# Fitting a nanobody to an antibiotic biosynthesis monooxygenase

The surface considered here runs along a helical stretch of the target, through the loop that follows and onto a strand, with a patch from near the N-terminus alongside. It mixes nonpolar side chains with charged groups and exposed backbone. The target is an antibiotic biosynthesis monooxygenase from Actinomycetota, and the binder is a nanobody (VHH) with binding loops CDR1, CDR2 and CDR3. All structures and binding effects described here are computed, not measured.

Target sequence: MVGVLARFEFIAGHEEEISRFFAEGRAIVEGQPVSTGWYAARLGPTTYAAFAVFATEADRDGLLAAGGPVLSKTYGHLFAVPPTFDKADIVEHRTPAPVE

Starting nanobody: QVQLVESGGGVVQPGRSLRLSCAASGSISDIYVMGWYRQAPGKQRELVASINIDNGRTNYADSVKGRFTISRDNSKNTMYLQMNSLKPEDTAVYYCYAWADVEDEDSGWQIEQYWGQGTQVTVSS

Computed backbone of the complex, before any changes:
């Protein structure tokens, strides 16, 4: 089980477009049957991170290659610095049962 | 792989204008953003303006809004910064930058950033 940690720093004043960026990121993940978990979090006013989990490195790398350029072409002007993507091995995890 | 060359800097009086140019060459087809940063002595580098190559959307620092205009020519190879109503606080080294998508079989998707050498702008009486 592998993951990727994405870090984003945005230019201030673009909250609606930043929301659309993450909404489209979620849609890309939901459209691919390969992700087993995905979270996007705001760490500060313009600072965000996302963490995604995959069964295999091939699944992770395929999603990044398919989704990354689409998002950068549409939203790349929002980044204050280039996003970073750190590949990770999952050493521990817990996914609770869904709460309805 | 991408080379950026700035030009158009100089010394001008307050209230005057300058136009900076940035010429891109090399493997330019994957560039999706170009823009300008500046760095004044003793300060951190700050974003001045950016332009999305695919959709033309622009961003400006609040300190330059209404005074500076970023644009590019039809070839997508040259970007401009028109700087009007210059103030002493605009004095800095101005750097052209570009970001490009890079495909990597082991990493999937990567972003490469490219910088010019910088051009000095000095606004002084």
């Amino acid at each position: 089980m592998v993951g990727v940690l994405a870090r984003f720093e945005f230019i201030a004043g673009h909250e609606e477009e930043i929301s659309r960026f993450f909404a489209e990121g979620r849609a890309i993940v939901e459209g691919q049957p390969v992700s087993t978990g995905w979270y996007a979090a705001r760490l500060g006013p313009t600072t965000y991170a996302a963490f995604a989990v995959f069964a295999t490195e091939a699944d992770r790398d395929g999603l990044l290659a398919a989704g990354g350029p689409v998002l950068s072409k549409t939203y790349g002007h929002l980044f204050a610095v280039p996003p970073t993507f750190d590949k990770a091995d999952i050493v521990e995890h817990r996914t609770p049962a869904p709460v309805e | 792989q991408v080379q950026l060359v700035e030009s158009g800097g100089g010394v001008v009086q307050p209230g005057r204008s300058l136009r900076l140019s940035c010429a891109a060459s090399g493997s330019i087809s994957d560039i999706y953003v170009m823009g300008w940063y500046r760095q004044a002595p003793g300060k951190q580098r700050e974003l001045v303006a950016s332009i999305n190559i695919d959709n033309g959307r622009t961003n400006y620092a609040d300190s330059v809004k209404g005074r500076f205009t970023i644009s590019r020519d039809n070839s997508k190879n040259t970007m401009y910064l028109q700087m009007n109503s210059l103030k002493p606080e605009d004095t800095a080294v101005y750097y052209c930058y570009a970001w490009a998508d890079v495909e990597d079989e082991d990493s999937g998707w990567q972003i490469e950033q490219y910088w010019g050498q910088g051009t000095q702008v000095t606004v002084s009486s």

Numbering is sequential along each chain and follows no antibody scheme. The starting nanobody, which the model cannot place reliably on the target, is the best design so far until another scores above it.

## Asn52 to Tyr and Trp99 to Phe

Changing Asn52 to Tyr in CDR2 and Trp99 to Phe in CDR3 gives a design that scores below the start. One side chain grows and the other shrinks, but neither design has a dependable pose, so contacts cannot explain the decline.

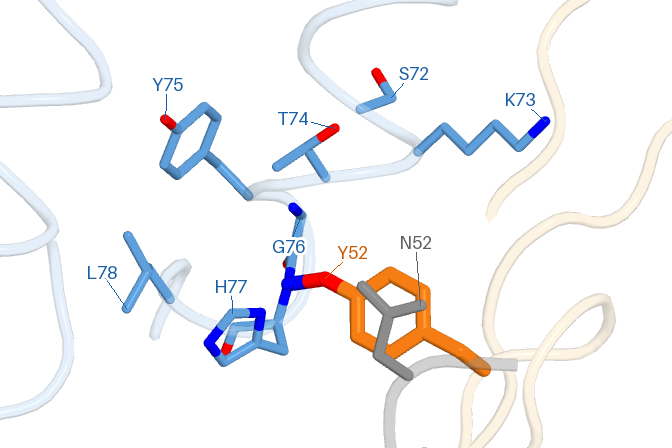
Asn52 to Tyr beside target residues Ser72 through Leu78, with the old side chain gray, the new one orange and the target's residues blue. Dashes in these pictures mark polar contacts in a single prediction; the text goes by what most predictions agree on, which may be fewer bonds.

## Asn52 to Ser

With Asn52 changed to Ser, predicted affinity stays about level. The shorter polar side chain leaves the nanobody's placement uncertain and is not kept.

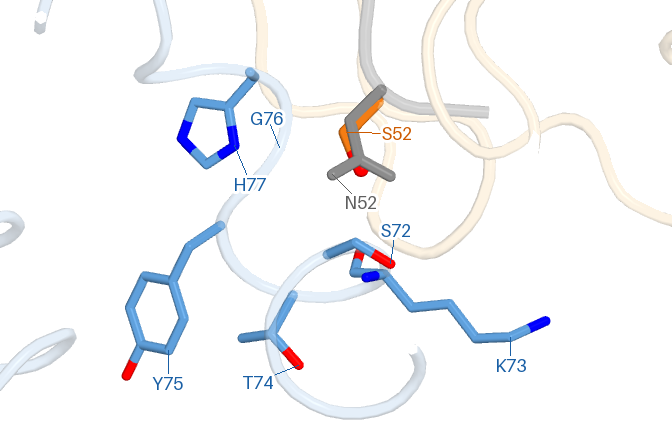
Asn52 to Ser beside target residues Ser72 through His77.

## Asn52 to Ala

The replacement of Asn52 with Ala also scores about the same as the start. Removing the amide yields no clear binding mode, and Asn stays.

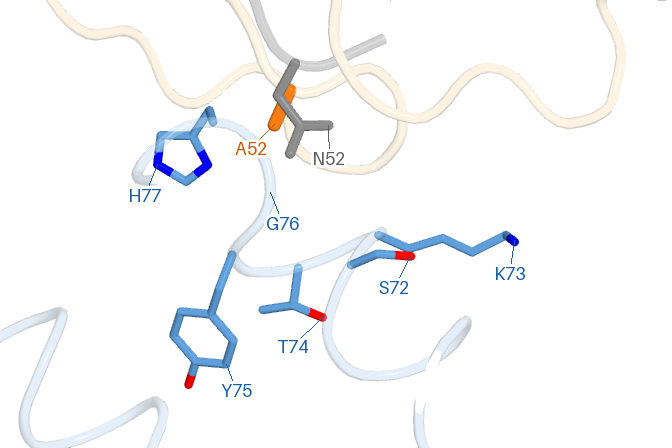
Asn52 to Ala near the target's Lys73, Thr74 and His77.

## Tyr32 to Thr

Changing Tyr32 to Thr in CDR1 gives a design predicted to bind far more tightly, and it becomes the best design so far. The nanobody now takes a well-defined position, in which Thr32 only grazes the target's Ser72 and Lys73. Since Thr contributes so little contact, the gain probably comes from removing a bulky ring that keeps the binding loops from settling against the helix.

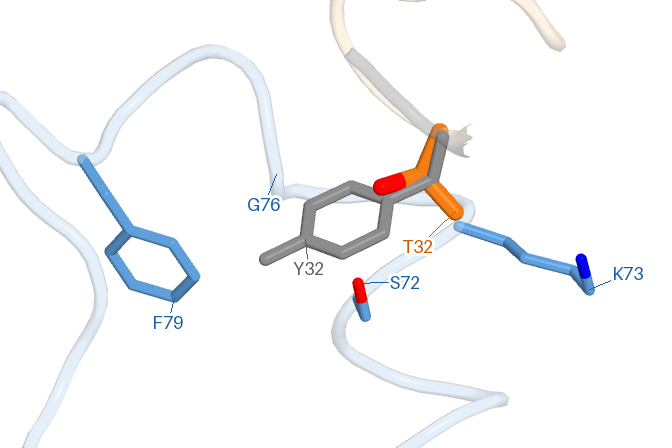
Tyr32 to Thr with target residues Ser72, Lys73, Gly76 and Phe79.

## Asn59 to Ser

Asn59 to Ser, in CDR2, leaves predicted affinity essentially unchanged. Asn rests against the target's Ile11 and hydrogen-bonds to His14 and the His77 backbone. Ser preserves most of this, although it meets His14 without a hydrogen bond. Gains and losses elsewhere appear to balance, and Asn59 is retained.

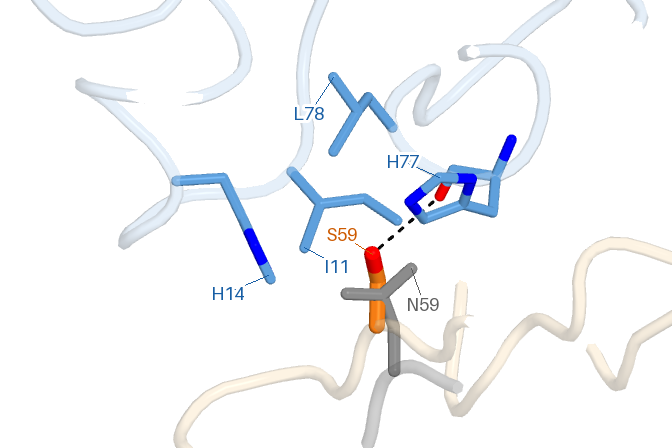
Asn59 to Ser with the target's Ile11, His14, His77 and Leu78.

## Asp54 to Lys and Asn59 to Leu

A design combining Asp54 to Lys and Asn59 to Leu, both in CDR2, is predicted to bind more weakly and is set aside. Like Asp, Lys54 lies against the target's Lys73, but it brings a like charge. Leu59 touches the target's Ile11, His14, His77 and Leu78 but cannot make the hydrogen bonds of Asn. Repulsion, lost bonds or both may be responsible.

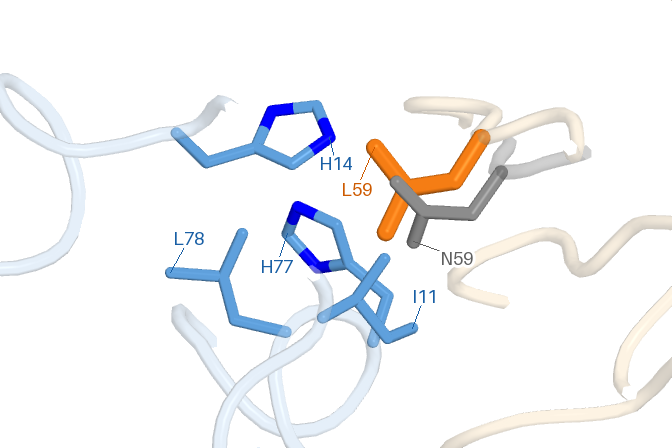
Asn59 to Leu among target residues Ile11, His14, His77 and Leu78.

## Arg57 to Asn and Trp109 to Gln

With Arg57 changed to Asn in CDR2 and Trp109 to Gln in CDR3, predicted affinity falls steeply. In the best design so far, Arg57 forms a salt bridge with the target's Glu17 and leans on His77, while Trp109 covers the target's Leu64, Gly68, Pro69, Ser72 and Phe85. The neutral amides supply neither the charge nor the broad ring, and either loss could explain why the pose becomes uncertain.

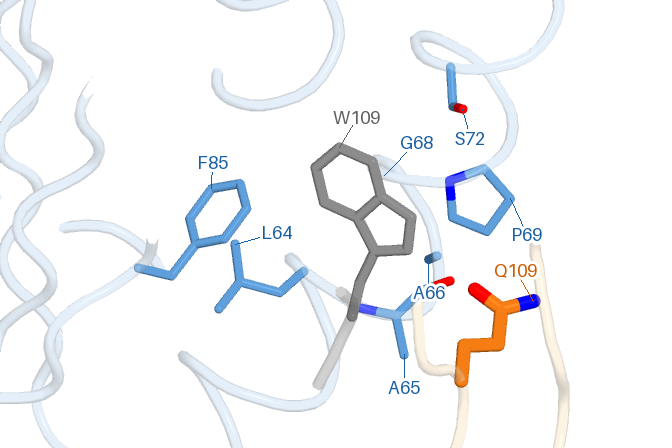
Trp109 to Gln, laid onto the earlier design's pose, with target residues Leu64, Gly68, Pro69 and Phe85.

## Asn52 to Gly

Asn52 to Gly scores below the best design so far. Asn lies against the target's His77 and hydrogen-bonds both to it and to the Lys73 backbone. Gly scarcely reaches His77, and the nanobody's Trp109 also loses contact with the target's Leu64. The amide seems useful once the nanobody is seated, which may be why Ser and Ala make no difference in the poorly placed starting design.

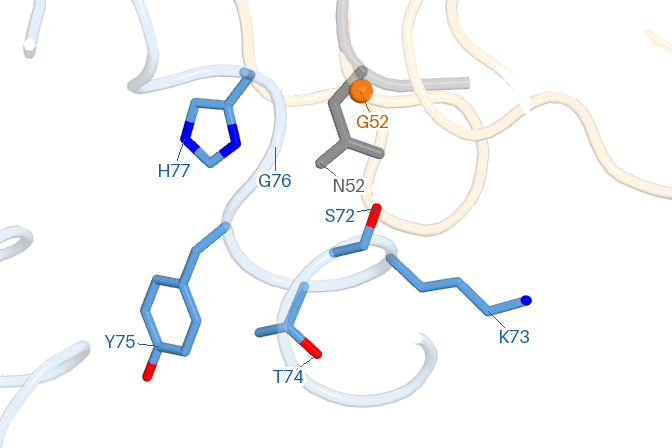
Asn52 to Gly beside target residues Ser72 through His77.

## Trp109 to Leu

Changing Trp109 to Leu makes the nanobody far less likely to bind, by the model. No reliable pose remains, even with Arg57 intact. Nonpolar character alone is apparently insufficient, and the patch around the target's Gly68, Pro69 and Phe85 may need a broad, flat ring.

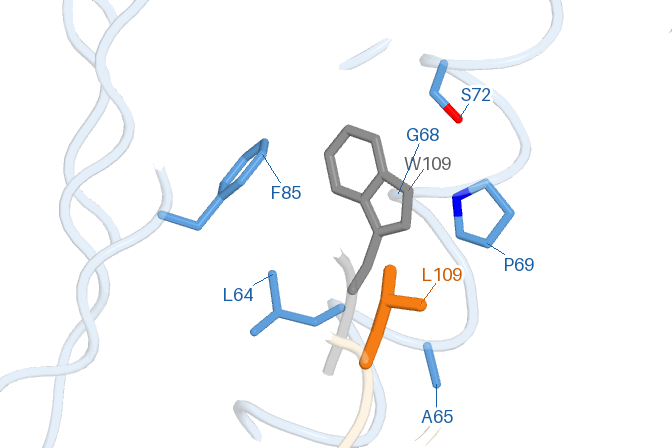
Trp109 to Leu with the target's Leu64, Gly68, Pro69 and Phe85.

## Gln113 to Ile

Predicted affinity drops sharply when Gln113, late in CDR3, is changed to Ile. Gln rests on the target's Pro82, whereas the Ile design cannot be placed with confidence. That contact hardly explains so large an effect, though a β-branched side chain might disturb the shape of CDR3. Gln113 stays.

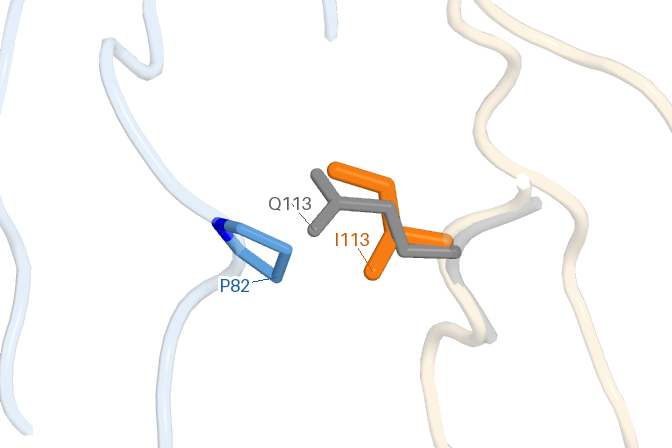
Gln113 to Ile beside the target's Pro82.

## Ser50 to Asn

Ser50 to Asn, in CDR2, scores above the best design so far and is carried forward with Thr32. Ser only brushes the target's Ile11 and His77. The longer Asn lies against His77 and hydrogen-bonds to its backbone, and the nanobody's Val33 now meets the same histidine. The added reach plausibly secures this end of the helix.

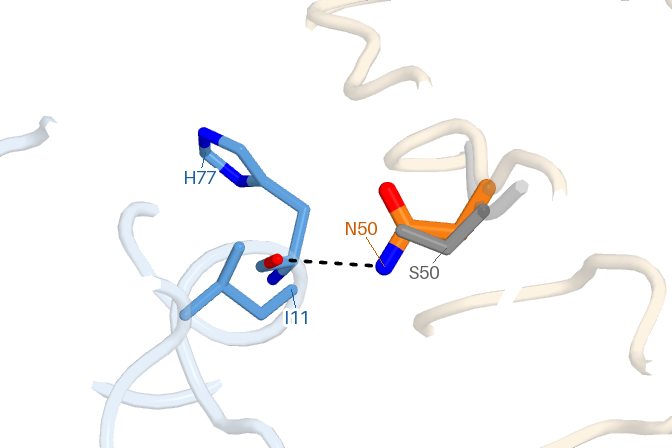
Ser50 to Asn with target residues Ile11 and His77.

## Gly108 to Asn

With Gly108 changed to Asn in CDR3, the nanobody is about as likely to bind as before, by the model. Gly skims the target's Asp61, Leu64, Ala65 and Lys87, while Asn hydrogen-bonds to Lys87. That bond may merely replace bonds to water, and the replacement is not kept.

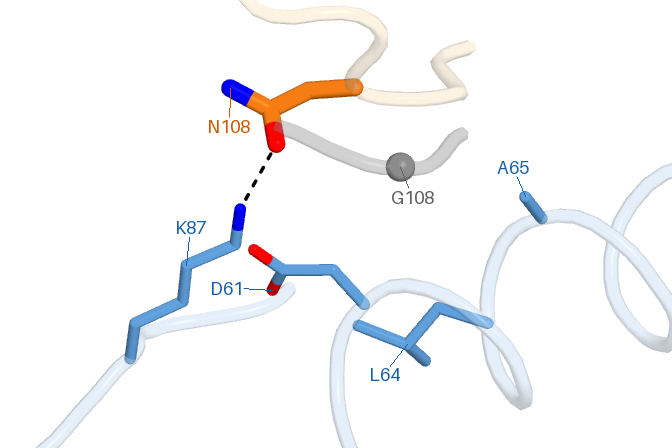
Gly108 to Asn with the target's Asp61, Leu64, Ala65 and Lys87.

## Trp99 to Met

Predicted affinity rises when Trp99 in CDR3 is changed to Met, giving a new best design so far. Met keeps the contacts with the target's Phe79, Val81 and Pro82 but gives up Ala80. Elsewhere, Thr32 closes onto the target's Lys73 and Ile111 onto its Pro83, while Asn50 loses its packing against the target's His77 but keeps the backbone bond. A slimmer, flexible side chain may let neighbouring residues settle closer.

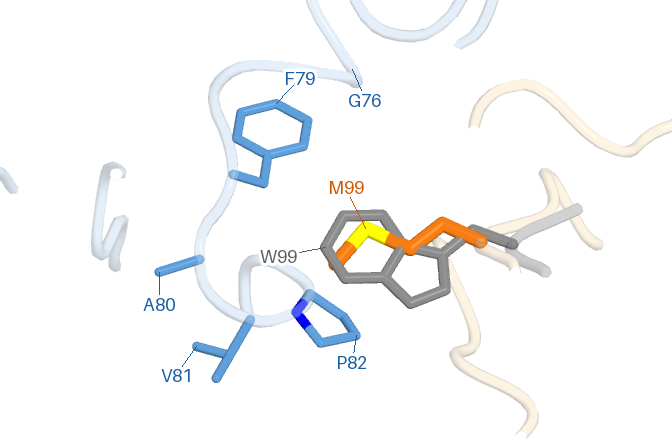
Trp99 to Met with target residues Gly76 and Phe79 through Pro82.

## Asn50 to Lys

The design changing Asn50 to Lys is predicted to bind more weakly, so Asn remains. Lys hydrogen-bonds to the target backbone at Phe79 instead of His77. Although Asn59 gains contact with the target's Ile11, Val33 leaves the target's His77, and framework residue Tyr37 loses its bond to the target backbone at Ala80. The long side chain seems to fit at its neighbours' expense.

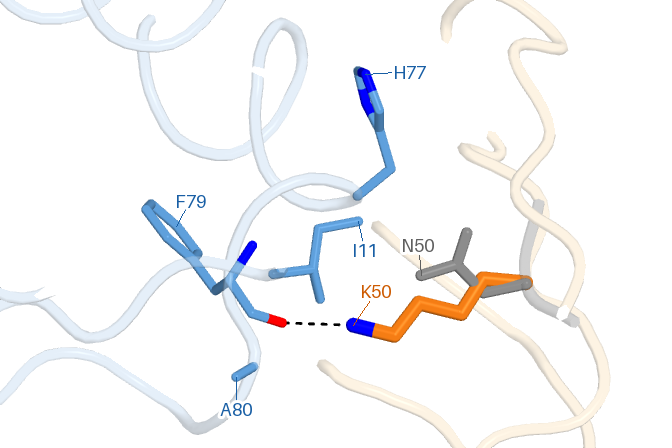
Asn50 to Lys with the target's Ile11, His77, Phe79 and Ala80.

## Ser29 to Gly

Ser29 to Gly, in CDR1, scores about level with the best design so far and is not adopted. Ser is only just within reach of the target's Lys73, and Gly makes no lasting contact, which suggests a peripheral position.

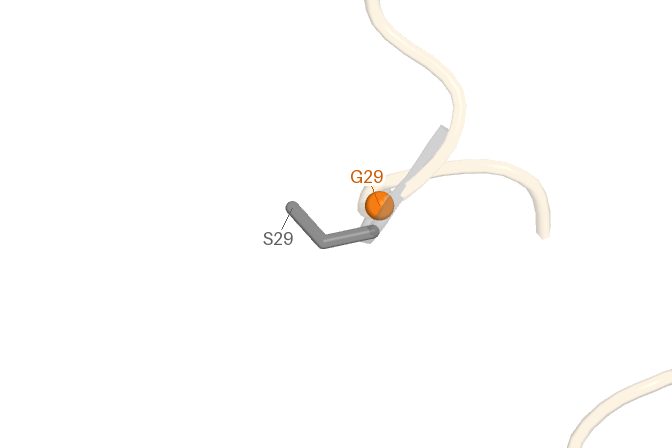
Ser29 to Gly, with no target residue close enough to draw.

## Asn52 to Tyr and Ser107 to Trp

Together, Asn52 to Tyr in CDR2 and Ser107 to Trp in CDR3 lower predicted affinity greatly, and neither is kept. Asn52 at this stage hydrogen-bonds to the target's His77 and to the backbone of Lys73 and Thr74, while the Ser107 backbone bonds to the target's Lys87. The new design has no dependable pose. Large rings may crowd these polar sites, but their separate effects are unknown.

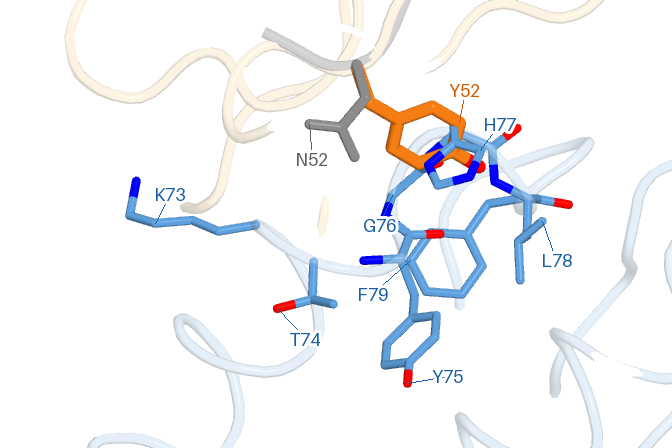
Asn52 to Tyr, laid onto the earlier design's pose, beside target residues Lys73 through Phe79.

## Glu103 to Trp and Trp109 to Tyr

A design combining Glu103 to Trp and Trp109 to Tyr, both in CDR3, is predicted to bind more tightly, and both replacements are carried forward. Glu103 has no stable contact, whereas Trp103 lies on the target's Pro69. Tyr109 still covers the target's Gly68, Pro69 and Phe85, and adds contact with Leu64 and a hydrogen bond to the Gly68 backbone. The nanobody's Asp101 also gains contact with Pro69 and a salt bridge to the target's Lys73. Aromatic rings generally sit well against proline, but neither replacement can be credited alone.

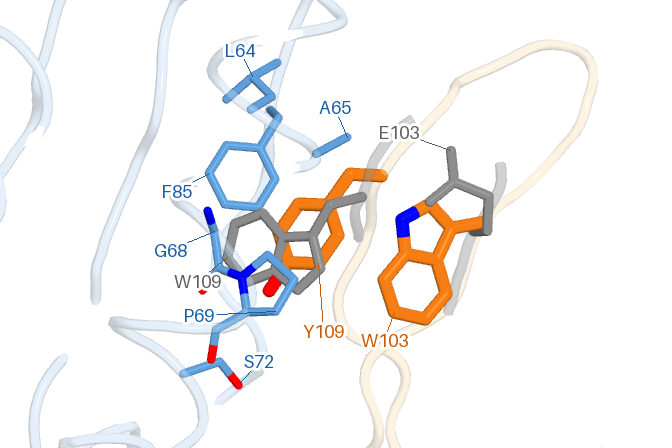
Glu103 to Trp and Trp109 to Tyr with target residues Leu64, Gly68, Pro69 and Phe85.

## Asp101 to Ser

Changing Asp101 to Ser in CDR3 makes predicted affinity fall. Asp touches the target's Pro69, hydrogen-bonds to Ser72 and pairs with Lys73, while Ser only grazes Pro69 and Ser72. Trp103 shifts from the target's Pro69 to Ala65, and Tyr109 picks up a bond to Ser72. This rearrangement apparently cannot make up for the lost carboxylate, and Asp101 stays.

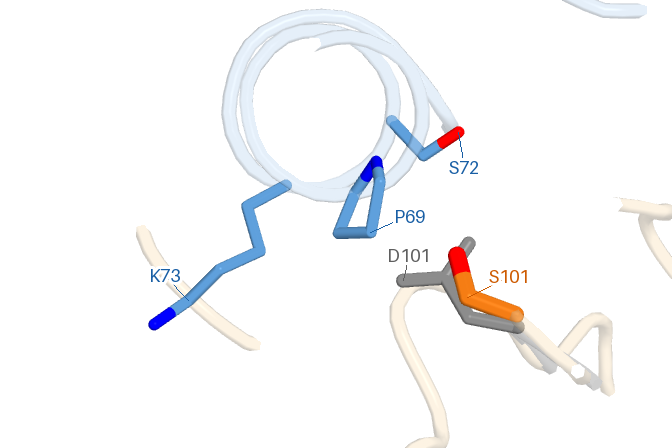
Asp101 to Ser with the target's Pro69, Ser72 and Lys73.

## What this target wants from a binder

The best design overall carries Tyr32 to Thr, Ser50 to Asn, Trp99 to Met, Glu103 to Trp and Trp109 to Tyr. It is predicted to bind far more tightly than the start, with a confidently modelled interface.

Final nanobody: QVQLVESGGGVVQPGRSLRLSCAASGSISDITVMGWYRQAPGKQRELVANINIDNGRTNYADSVKGRFTISRDNSKNTMYLQMNSLKPEDTAVYYCYAMADVWDEDSGYQIEQYWGQGTQVTVSS

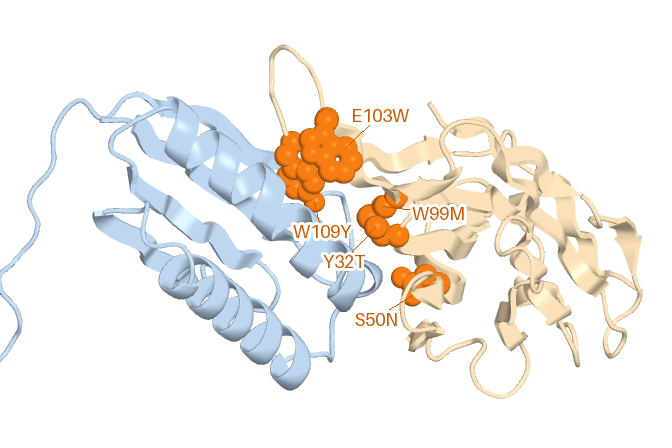
The final complex, with the target pale blue, the nanobody pale orange and the side chains that differ from the start as orange spheres.

Around the target's Lys73 to His77, the predictions favor compact hydrogen-bonding side chains from CDR2: Asn at 50 and 52, and Asn or Ser at 59. The nanobody's Arg57 and Asp101 complement the charges of the target's Glu17 and Lys73, although only Asp101 is tested alone.

In CDR3, they favor an aromatic ring at 109 over the target's Gly68, Pro69 and Phe85, with Tyr109 plus Trp103 the best combination tried. Against the target loop around Pro82, they favor flexible, nonpolar Met at 99 and the original Gln at 113. In CDR1, position 32 does much better with small Thr than with Tyr.

The predictions argue against bulk at 32, Lys at 50, Gly at 52, Ser at 101, Leu at 109 and Ile at 113. Tyr at 52, Lys at 54 and Leu at 59 are also suspect, though only on the evidence of paired replacements.